# Designing a minibinder against a HypC/HybG/HupF chaperone

The target was a bacterial hydrogenase formation chaperone of the HypC/HybG/HupF family.

Target sequence: MCLAIPMKVIRINGREAVAEVGGVEYRANLTILPDVKVGDYIIVHAGFAIEKLDETAALETLQIWQDIADFDREKQQRKRD

Starting binder sequence: SPSRISAAQRFLSKLVPLLIEANDDDDDDDGDSIAKLLKIAQKLHKLVKRSKSERTVLLILFPIISIVKEVIEENPGINSDAIDDAIDDFLHFA

This is the structural model for those sequences.
């Protein structure tokens, strides 16, 4: 799992957040980063929220990761030809 | 001493022009890989100029370096010496 993919917080239950990226939900412990709110973008490592990003930076980061994934997919298709 | 963000900025400032030059020299459809890589590098360069998150920038940059190395190995017409020097300078510092 890539450590730098921002995820959007969709729910918070006590010290646990549920965050979403690409239609998939992940749980994140908020012990290290307790001031997270619903709608924030976070970086998750080993089940912990470790960093919060502003929305603009998060969306730009997500676009870069999508571009990388698209690049890798195209390369794999060429190798199968 | 410069921060890791500053090192990333310097690296991208060298890499982007080198990719532009490589893209201009490639006139076939397989040049799409260089053009796509250039687009990714330009977006990261813009993000680095605004970002305060050293971790996010560095974690994105390493996969991009790996892709750059693959592209220059697959395209022997590219001036790989300058790109390799820029990568080595960055990895030695970071």
């Amino acid at each position: 799992m890539c450590l730098a993919i921002p995820m959007k917080v969709i729910r918070i239950n006590g010290r646990e957040a549920v965050a979403e990226v690409g239609g998939v939900e992940y749980r994140a412990n908020l012990t290290i980063l307790p001031d997270v709110k619903v709608g924030d973008y976070i970086i998750v490592h080993a089940g912990f929220a470790i960093e919060k990003l502003d929305e603009t930076a998060a969306l730009e980061t997500l676009q870069i990761w999508q571009d990388i994934a698209d690049f890798d997919r195209e390369k794999q298709q060429r190798k199968r030809d | 001493s410069p921060s890791r963000i500053s090192a990333a900025q310097r690296f991208l400032s060298k890499l982007v022009p080198l990719l532009i030059e490589a893209n201009d020299d490639d006139d076939d459809d397989d040049g799409d890989s260089i053009a796509k890589l250039l687009k990714i590098a330009q977006k990261l360069h813009k993000l680095v100029k605004r970002s305060k998150s050293e971790r996010t920038v560095l974690l994105i940059l390493f996969p991009i370096i790996s892709i750059v190395k693959e592209v220059i190995e697959e395209n022997p017409g590219i001036n790989s010496d300058a790109i390799d020097d820029a990568i080595d300078d960055f990895l030695h510092f970071a």

All structures and binding changes here were predicted by computer, not measured in the lab.

## Step 1: Glu74Asp

Swapped into the starting binder, Glu74Asp did not appreciably alter predicted binding. Glu74, on the binder's third helix, had formed a salt bridge with target Lys75. The shorter aspartate lost it and only grazed target Arg78, which suggested that this bridge contributed little. The starting design remained the running best.

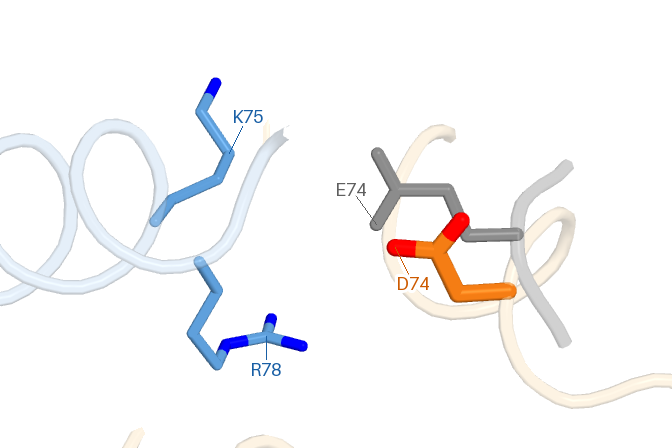
Glu74Asp near target Lys75 and Arg78, with the old side chain gray, the new one orange and target residues blue. Throughout, dashed lines are the polar contacts of just the one model drawn; the description keeps to bonds found in a majority of the models.

## Step 2: Leu47Val

The outcome of Leu47Val was a loss of predicted binding. Leu47, on the binder's second helix, had rested against target Ala57, Thr61 and Ile64, whereas valine reached only Ile64. Binder Thr56 also lost contact with target Thr61. Valine is nonpolar too, but was probably too short to cover this stretch of the target's helix. Leucine was retained.

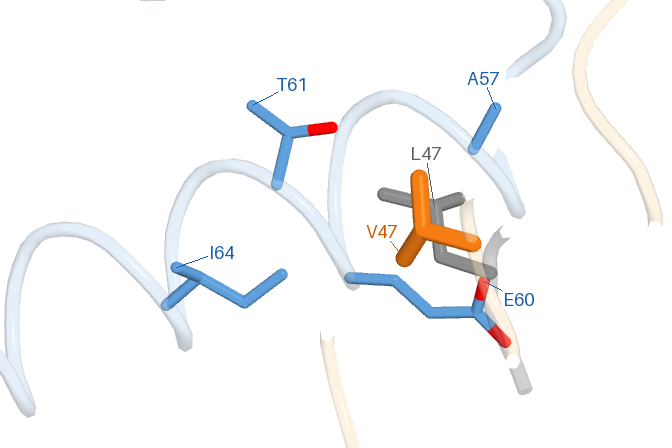
Leu47Val with target Ala57, Glu60, Thr61 and Ile64.

## Step 3: Glu70Asp

With Glu70Asp, predicted binding was essentially unaffected. On the binder's third helix, aspartate kept the salt bridge that glutamate had made to target Lys75 and also lay against that lysine. Either acid seemed to serve, and the swap was not kept.

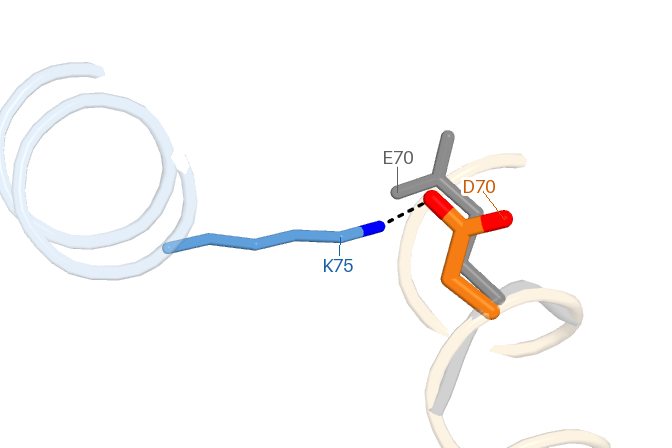
Glu70Asp beside target Lys75.

## Step 4: Ser33Arg and Glu70Gln

When Ser33Arg and Glu70Gln were modeled together, the complex was about as stable as before. Ser33, on the binder's second helix, had touched target Phe71 and hydrogen-bonded to target Arg78. Arginine contacted both, but lost the hydrogen bond and brought a positive charge close to Arg78. Neutral Gln70 leaned on target Lys75 without a salt bridge. Added contact may have offset poorer charge pairing, or neither mattered much. Neither swap was kept.

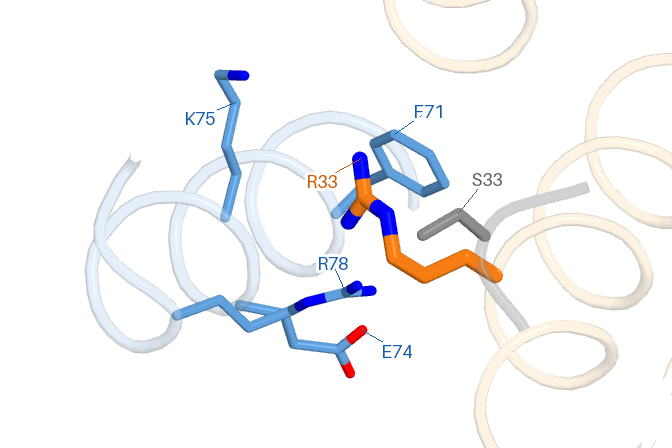
Ser33Arg with target Phe71, Glu74, Lys75 and Arg78.

## Step 5: Thr56Val

Thr56Val left the binder's predicted hold on the target tighter. Threonine, early in the binder's third helix, had touched target Thr61. Valine kept that contact and added Leu53, on a target strand. The two side chains are nearly the same shape, but valine has a methyl in place of the hydroxyl, which probably suited this nonpolar spot better. This design became the running best.

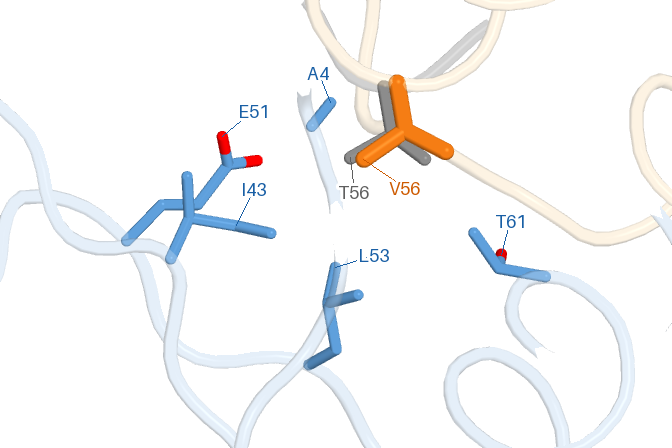
Thr56Val among target Ala4, Ile43, Glu51, Leu53 and Thr61.

## Step 6: Lys36Arg and Leu59Ser

The variant with Lys36Arg and Leu59Ser was predicted to be an improved binder. On the binder's second helix, Arg36 did what lysine had done: it lay against target Phe71 and formed a salt bridge with target Glu74, close to the like-charged target Arg78. On the third helix, Leu59 had touched target Met1 and Ala4, while the smaller serine touched only Ala4. These contacts did not explain the gain, and neither swap was tested alone. Both entered the running best.

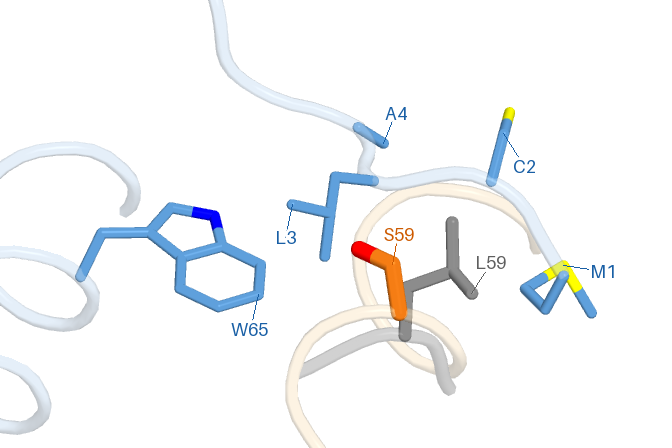
Leu59Ser with target Met1, Cys2, Leu3, Ala4 and Trp65.

## Step 7: Glu74Asp

Swapped into the new running best, Glu74Asp did not appreciably alter predicted binding. Binder Glu74 only brushed target Lys75 in this model, and aspartate made no lasting contact, so there was apparently little to lose. Glutamate stayed.

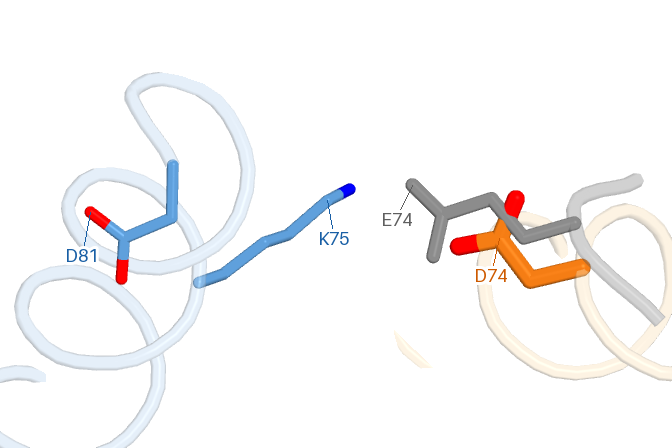
Glu74Asp with target Lys75 and Asp81.

## Step 8: Glu70Asp and Ala82Glu

The outcome of Glu70Asp with Ala82Glu was no real change in predicted binding. Binder Asp70 again preserved the salt bridge to target Lys75. Position 82, on the binder's fourth helix, did not engage the target as alanine or glutamate, so the added charge had no partner there. The running best was unchanged.

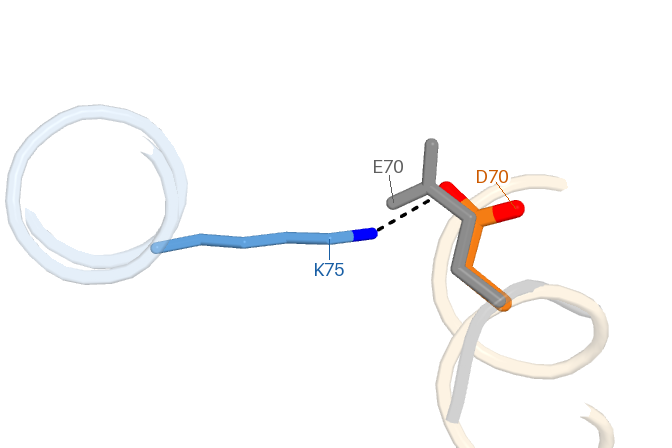
Glu70Asp next to target Lys75.

## Step 9: Asp29Ala and Glu74Asp

With Asp29Ala and Glu74Asp, predicted binding was largely unaffected. Position 29, in an acidic loop of the binder, made no persistent target contact with or without its charge. Binder Asp74 gave up only a faint touch on target Lys75. Both swaps were set aside.

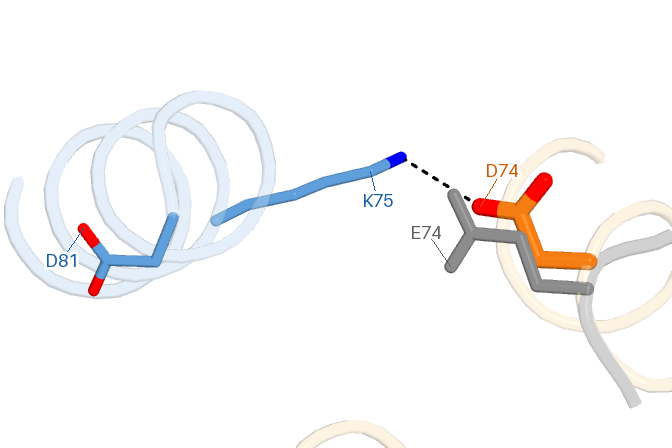
Glu74Asp near target Lys75 and Asp81.

## Step 10: Ile64Leu and Ile67Val

When Ile64Leu and Ile67Val were modeled, the complex was destabilized. Both sites lay on the binder's third helix. Binder Ile64 had skimmed target Ile68, and leucine lost even that. Val67 still met target Phe71, as isoleucine had, and binder Val71 now touched that ring too. A smaller side chain at 67 or different branching at 64 may have loosened the nonpolar fit, but the two effects could not be separated. Both isoleucines were retained.

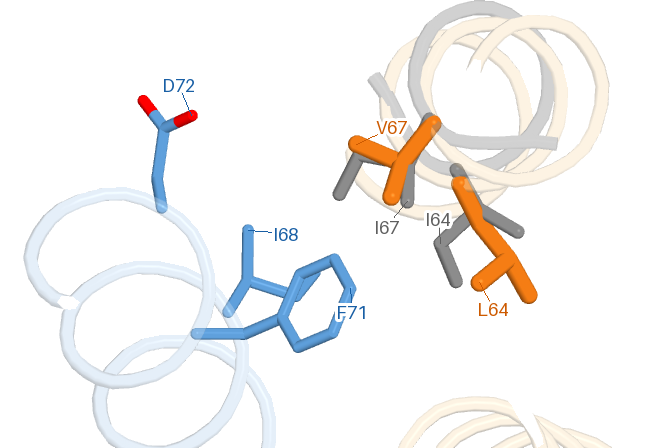
Ile67Val and Ile64Leu with target Ile68, Phe71 and Asp72.

## Step 11: Leu47Asn and Ser59Asn

Leu47Asn and Ser59Asn left the predicted hold far looser than that of the running best. Binder Asn47 still touched target Ile64, but traded leucine's nonpolar contacts with target Ala57 and Thr61 for hydrogen bonds to target Glu60 and the Ala57 backbone. Binder Asn59 kept serine's contact with target Ala4, added Met1, and hydrogen-bonded to the backbone of Cys2 and Ala4.

Polar groups must shed water to enter an interface, so new hydrogen bonds need not bring a net gain. Losing leucine's nonpolar cover was a plausible cause, given step 2, though Asn59 may have contributed. The pair was dropped.

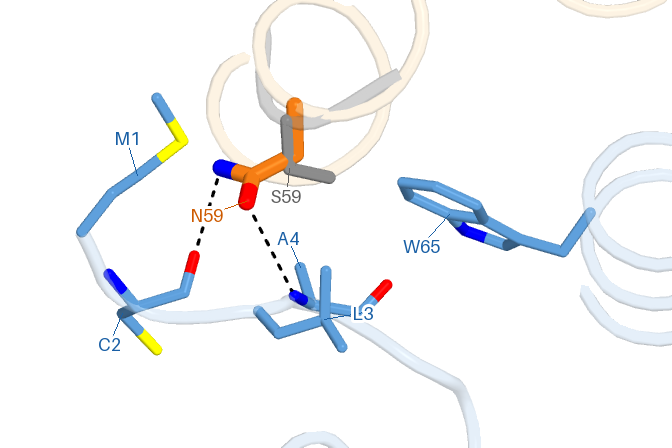
Ser59Asn with target Met1, Cys2, Leu3, Ala4 and Trp65.

## Step 12: Asp29Ile and Pro63Ile

The variant with Asp29Ile and Pro63Ile was predicted to be an improved binder. Loop position 29 of the binder still had no lasting target contact. In the binder's third helix, Pro63 had touched target Trp65, and isoleucine reached both Trp65 and target Ile68. Binder Ser59 also came against Trp65.

Isoleucine offers more nonpolar surface than proline and restores the backbone NH that a helix uses for hydrogen bonding. That made position 63 the likelier source of the gain, although it was not tested alone. Both swaps joined the running best.

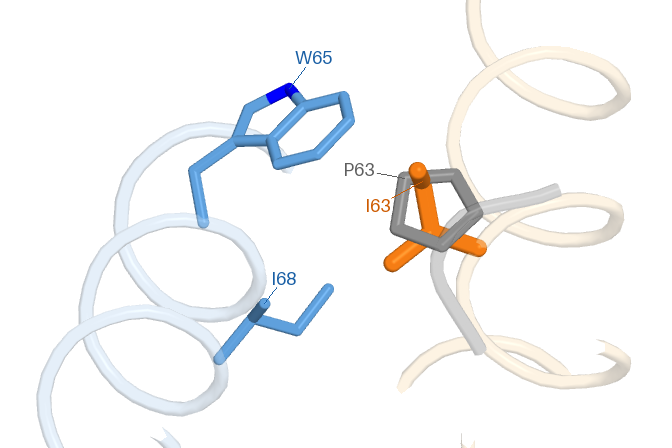
Pro63Ile against target Trp65 and Ile68.

## Step 13: Leu47Phe and Glu74Asp

Swapped into the running best, Leu47Phe and Glu74Asp did not appreciably alter predicted binding. Binder Phe47 kept target Ala57 and gained Glu60, but left Thr61 and Ile64. Binder Leu44 lost target Ile64 as well. Unlike valine, the ring still reached Ala57, which may be why it was tolerated. At binder position 74, both acids formed a salt bridge with target Lys75 this time. Neither swap was adopted.

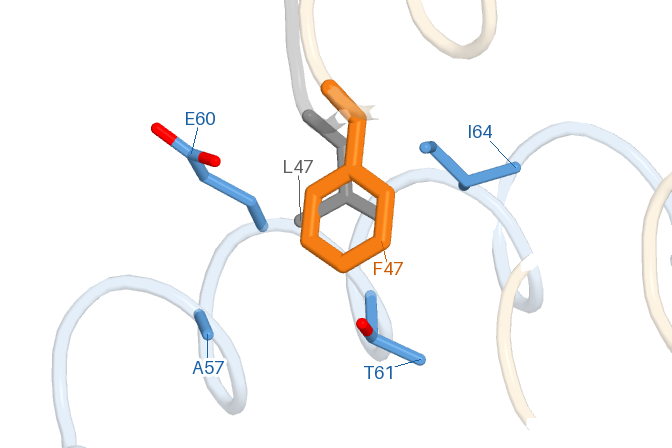
Leu47Phe with target Ala57, Glu60, Thr61 and Ile64.

## Step 14: Leu47Phe and Glu70Asp

The outcome of Leu47Phe with Glu70Asp was no real change in predicted binding. The binder's new ring again settled on target Ala57 and Glu60, away from Thr61 and Ile64. Binder Asp70 made only glancing contact with target Lys75, suggesting that glutamate's salt bridge there was dispensable. The running best stood.

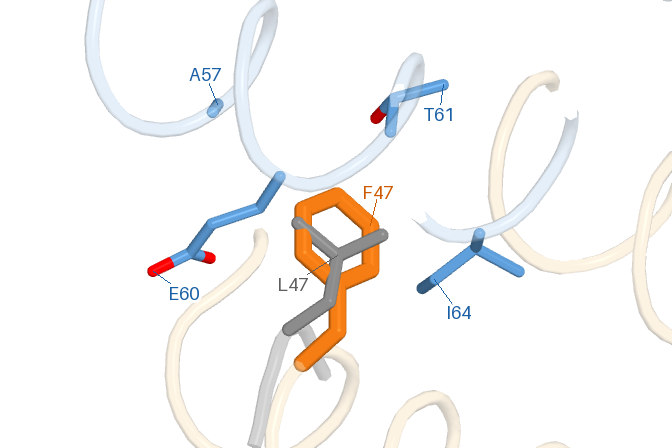
Leu47Phe alongside target Ala57, Glu60, Thr61 and Ile64.

## Step 15: Ile60Gln and Glu74Ser

With Ile60Gln and Glu74Ser, predicted binding suffered. Ile60, on the binder's third helix, had nestled against target Ile64 and Trp65. Glutamine kept both contacts and added a hydrogen bond to the backbone of target Thr61, but placed a polar amide on a hydrophobic surface. Binder Ser74 lost the salt bridge to target Lys75. Because that bridge had been lost harmlessly in step 1, Gln60 was the likelier cause, though this was not isolated. Both swaps were discarded.

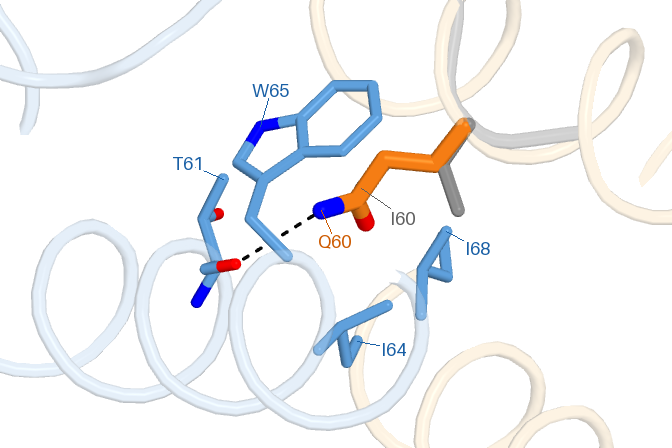
Ile60Gln with target Thr61, Ile64, Trp65 and Ile68.

## Step 16: Asp32Ile and Leu47Ile

When Asp32Ile and Leu47Ile were modeled, the complex was destabilized. Asp32, on the binder's second helix, had formed a salt bridge with target Arg78, whereas isoleucine merely grazed target Glu74. Binder Ile47 touched target Glu60 and Ile64 but, like valine, lost Ala57 and Thr61. Branching next to the backbone may suit position 47 poorly, and the missing salt bridge could also have mattered. The running best was kept.

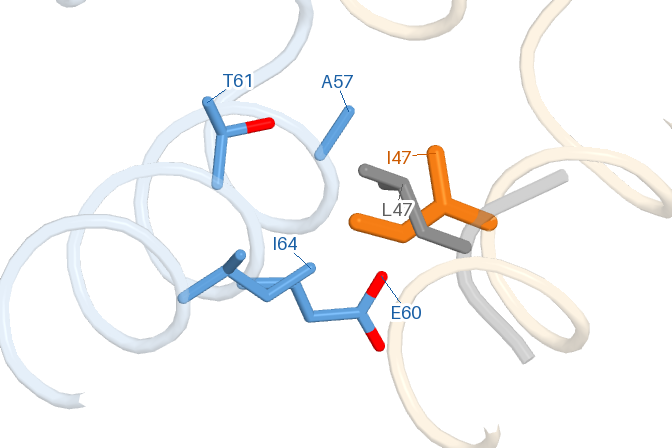
Leu47Ile with target Ala57, Glu60, Thr61 and Ile64.

## Step 17: Glu70Asp and Glu74Asp

Glu70Asp and Glu74Asp left the predicted hold about as it was. Both binder glutamates had formed salt bridges with target Lys75, and both aspartates fell back to marginal contact. This was the clearest sign that these bridges added little, perhaps because water competes well for exposed charges. The glutamates stayed.

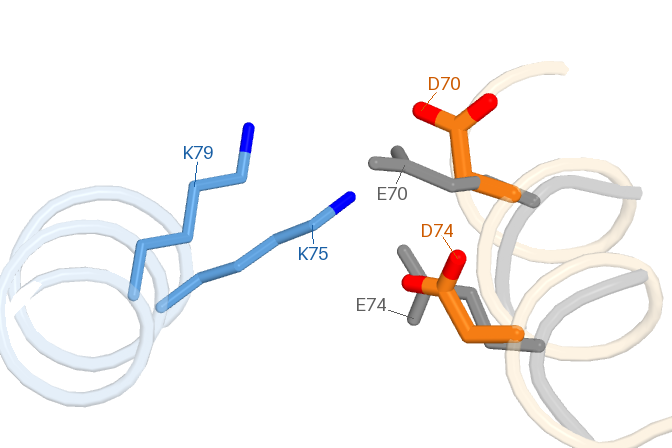
Glu74Asp and Glu70Asp with target Lys75 and Lys79.

## Step 18: Val56Leu and Ile63Leu

The variant with Val56Leu and Ile63Leu was predicted to be a greatly impaired binder. In the running best, binder Val56 sat among target Ala4, Ile43, Leu53 and Thr61, and leucine kept all but Ala4. Binder Leu63 touched target Trp65 and Ile68, as isoleucine had, while binder Ser59 lost Trp65. Such modest contact changes did not account for so large a drop. Leucine may have been too bulky at 56 or shaped poorly for 63. Neither swap was kept.

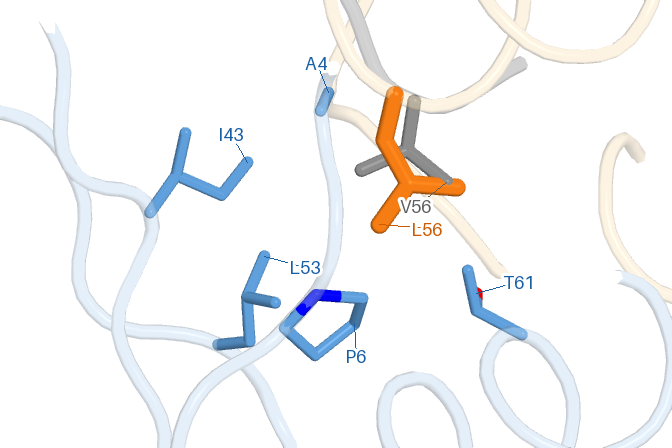
Val56Leu among target Ala4, Pro6, Ile43, Leu53 and Thr61.

## Step 19: Leu47Phe and Arg50Lys

Swapped into the running best, Leu47Phe and Arg50Lys did not appreciably alter predicted binding. Binder Phe47 contacted target Ala57, Glu60 and Ile64, but not Thr61. Further along the binder's second helix, Lys50 kept arginine's salt bridge with target Glu60 and lost its contact with target Thr56. Either positive side chain appeared adequate, and the running best was unchanged.

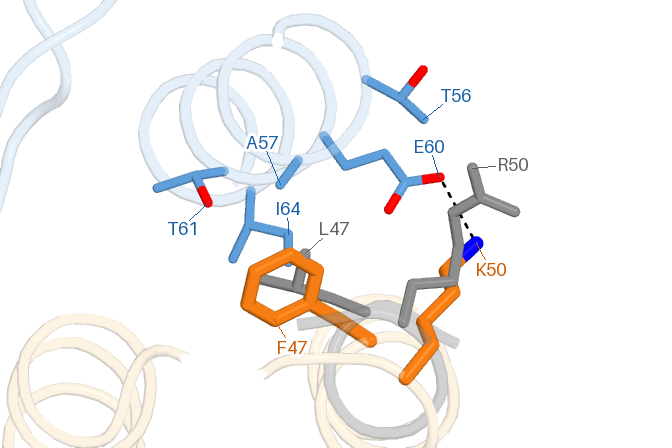
Leu47Phe and Arg50Lys with target Thr56, Ala57, Glu60, Thr61 and Ile64.

## The final design

The best design overall came from step 12 and carried Asp29Ile, Lys36Arg, Thr56Val, Leu59Ser and Pro63Ile. It was predicted to bind far better than the starting design, and its interface was modeled with confidence.

Final binder sequence: SPSRISAAQRFLSKLVPLLIEANDDDDDIDGDSIARLLKIAQKLHKLVKRSKSERVVLSILFIIISIVKEVIEENPGINSDAIDDAIDDFLHFA

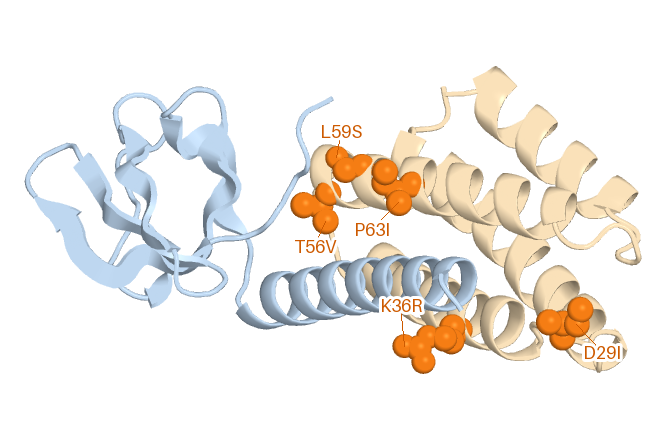
The final complex, with the target pale blue, the binder pale orange and side chains that differ from the start as orange spheres.

## What this target wants from a binder

The predictions favored close nonpolar contact from the binder's second and third helices. At binder position 56 they favored compact valine, facing target Ala4, Ile43, Leu53 and Thr61, and this was the only gain traced to a single swap. Position 47 did best with leucine, or with phenylalanine alongside other swaps, both of which reached target Ala57. The best design had isoleucines at binder positions 40, 60, 63 and 67, covering target Ile64, Trp65, Ile68 and Phe71, and a small serine at 59. Position 40 was never varied, and the others were changed only in pairs.

Around this core, binder Asp30 and Asp32 paired with target Arg78, binder Arg36 with target Glu74, binder Lys43 with target Asp67, and binder Arg50 with target Glu60. Their individual worth was not established. The acids at binder positions 70 and 74, facing target Lys75, seemed to matter little.

The predictions argued against valine at binder position 47. With less certainty, since the swaps came in pairs, they disfavored isoleucine there, polar amides at 47, 59 or 60 even with new hydrogen bonds, and removing the acid at 32. Seemingly mild nonpolar exchanges at 56 and 63, or at 64 and 67, also lowered predicted binding, suggesting that side-chain shape mattered as well as hydrophobicity.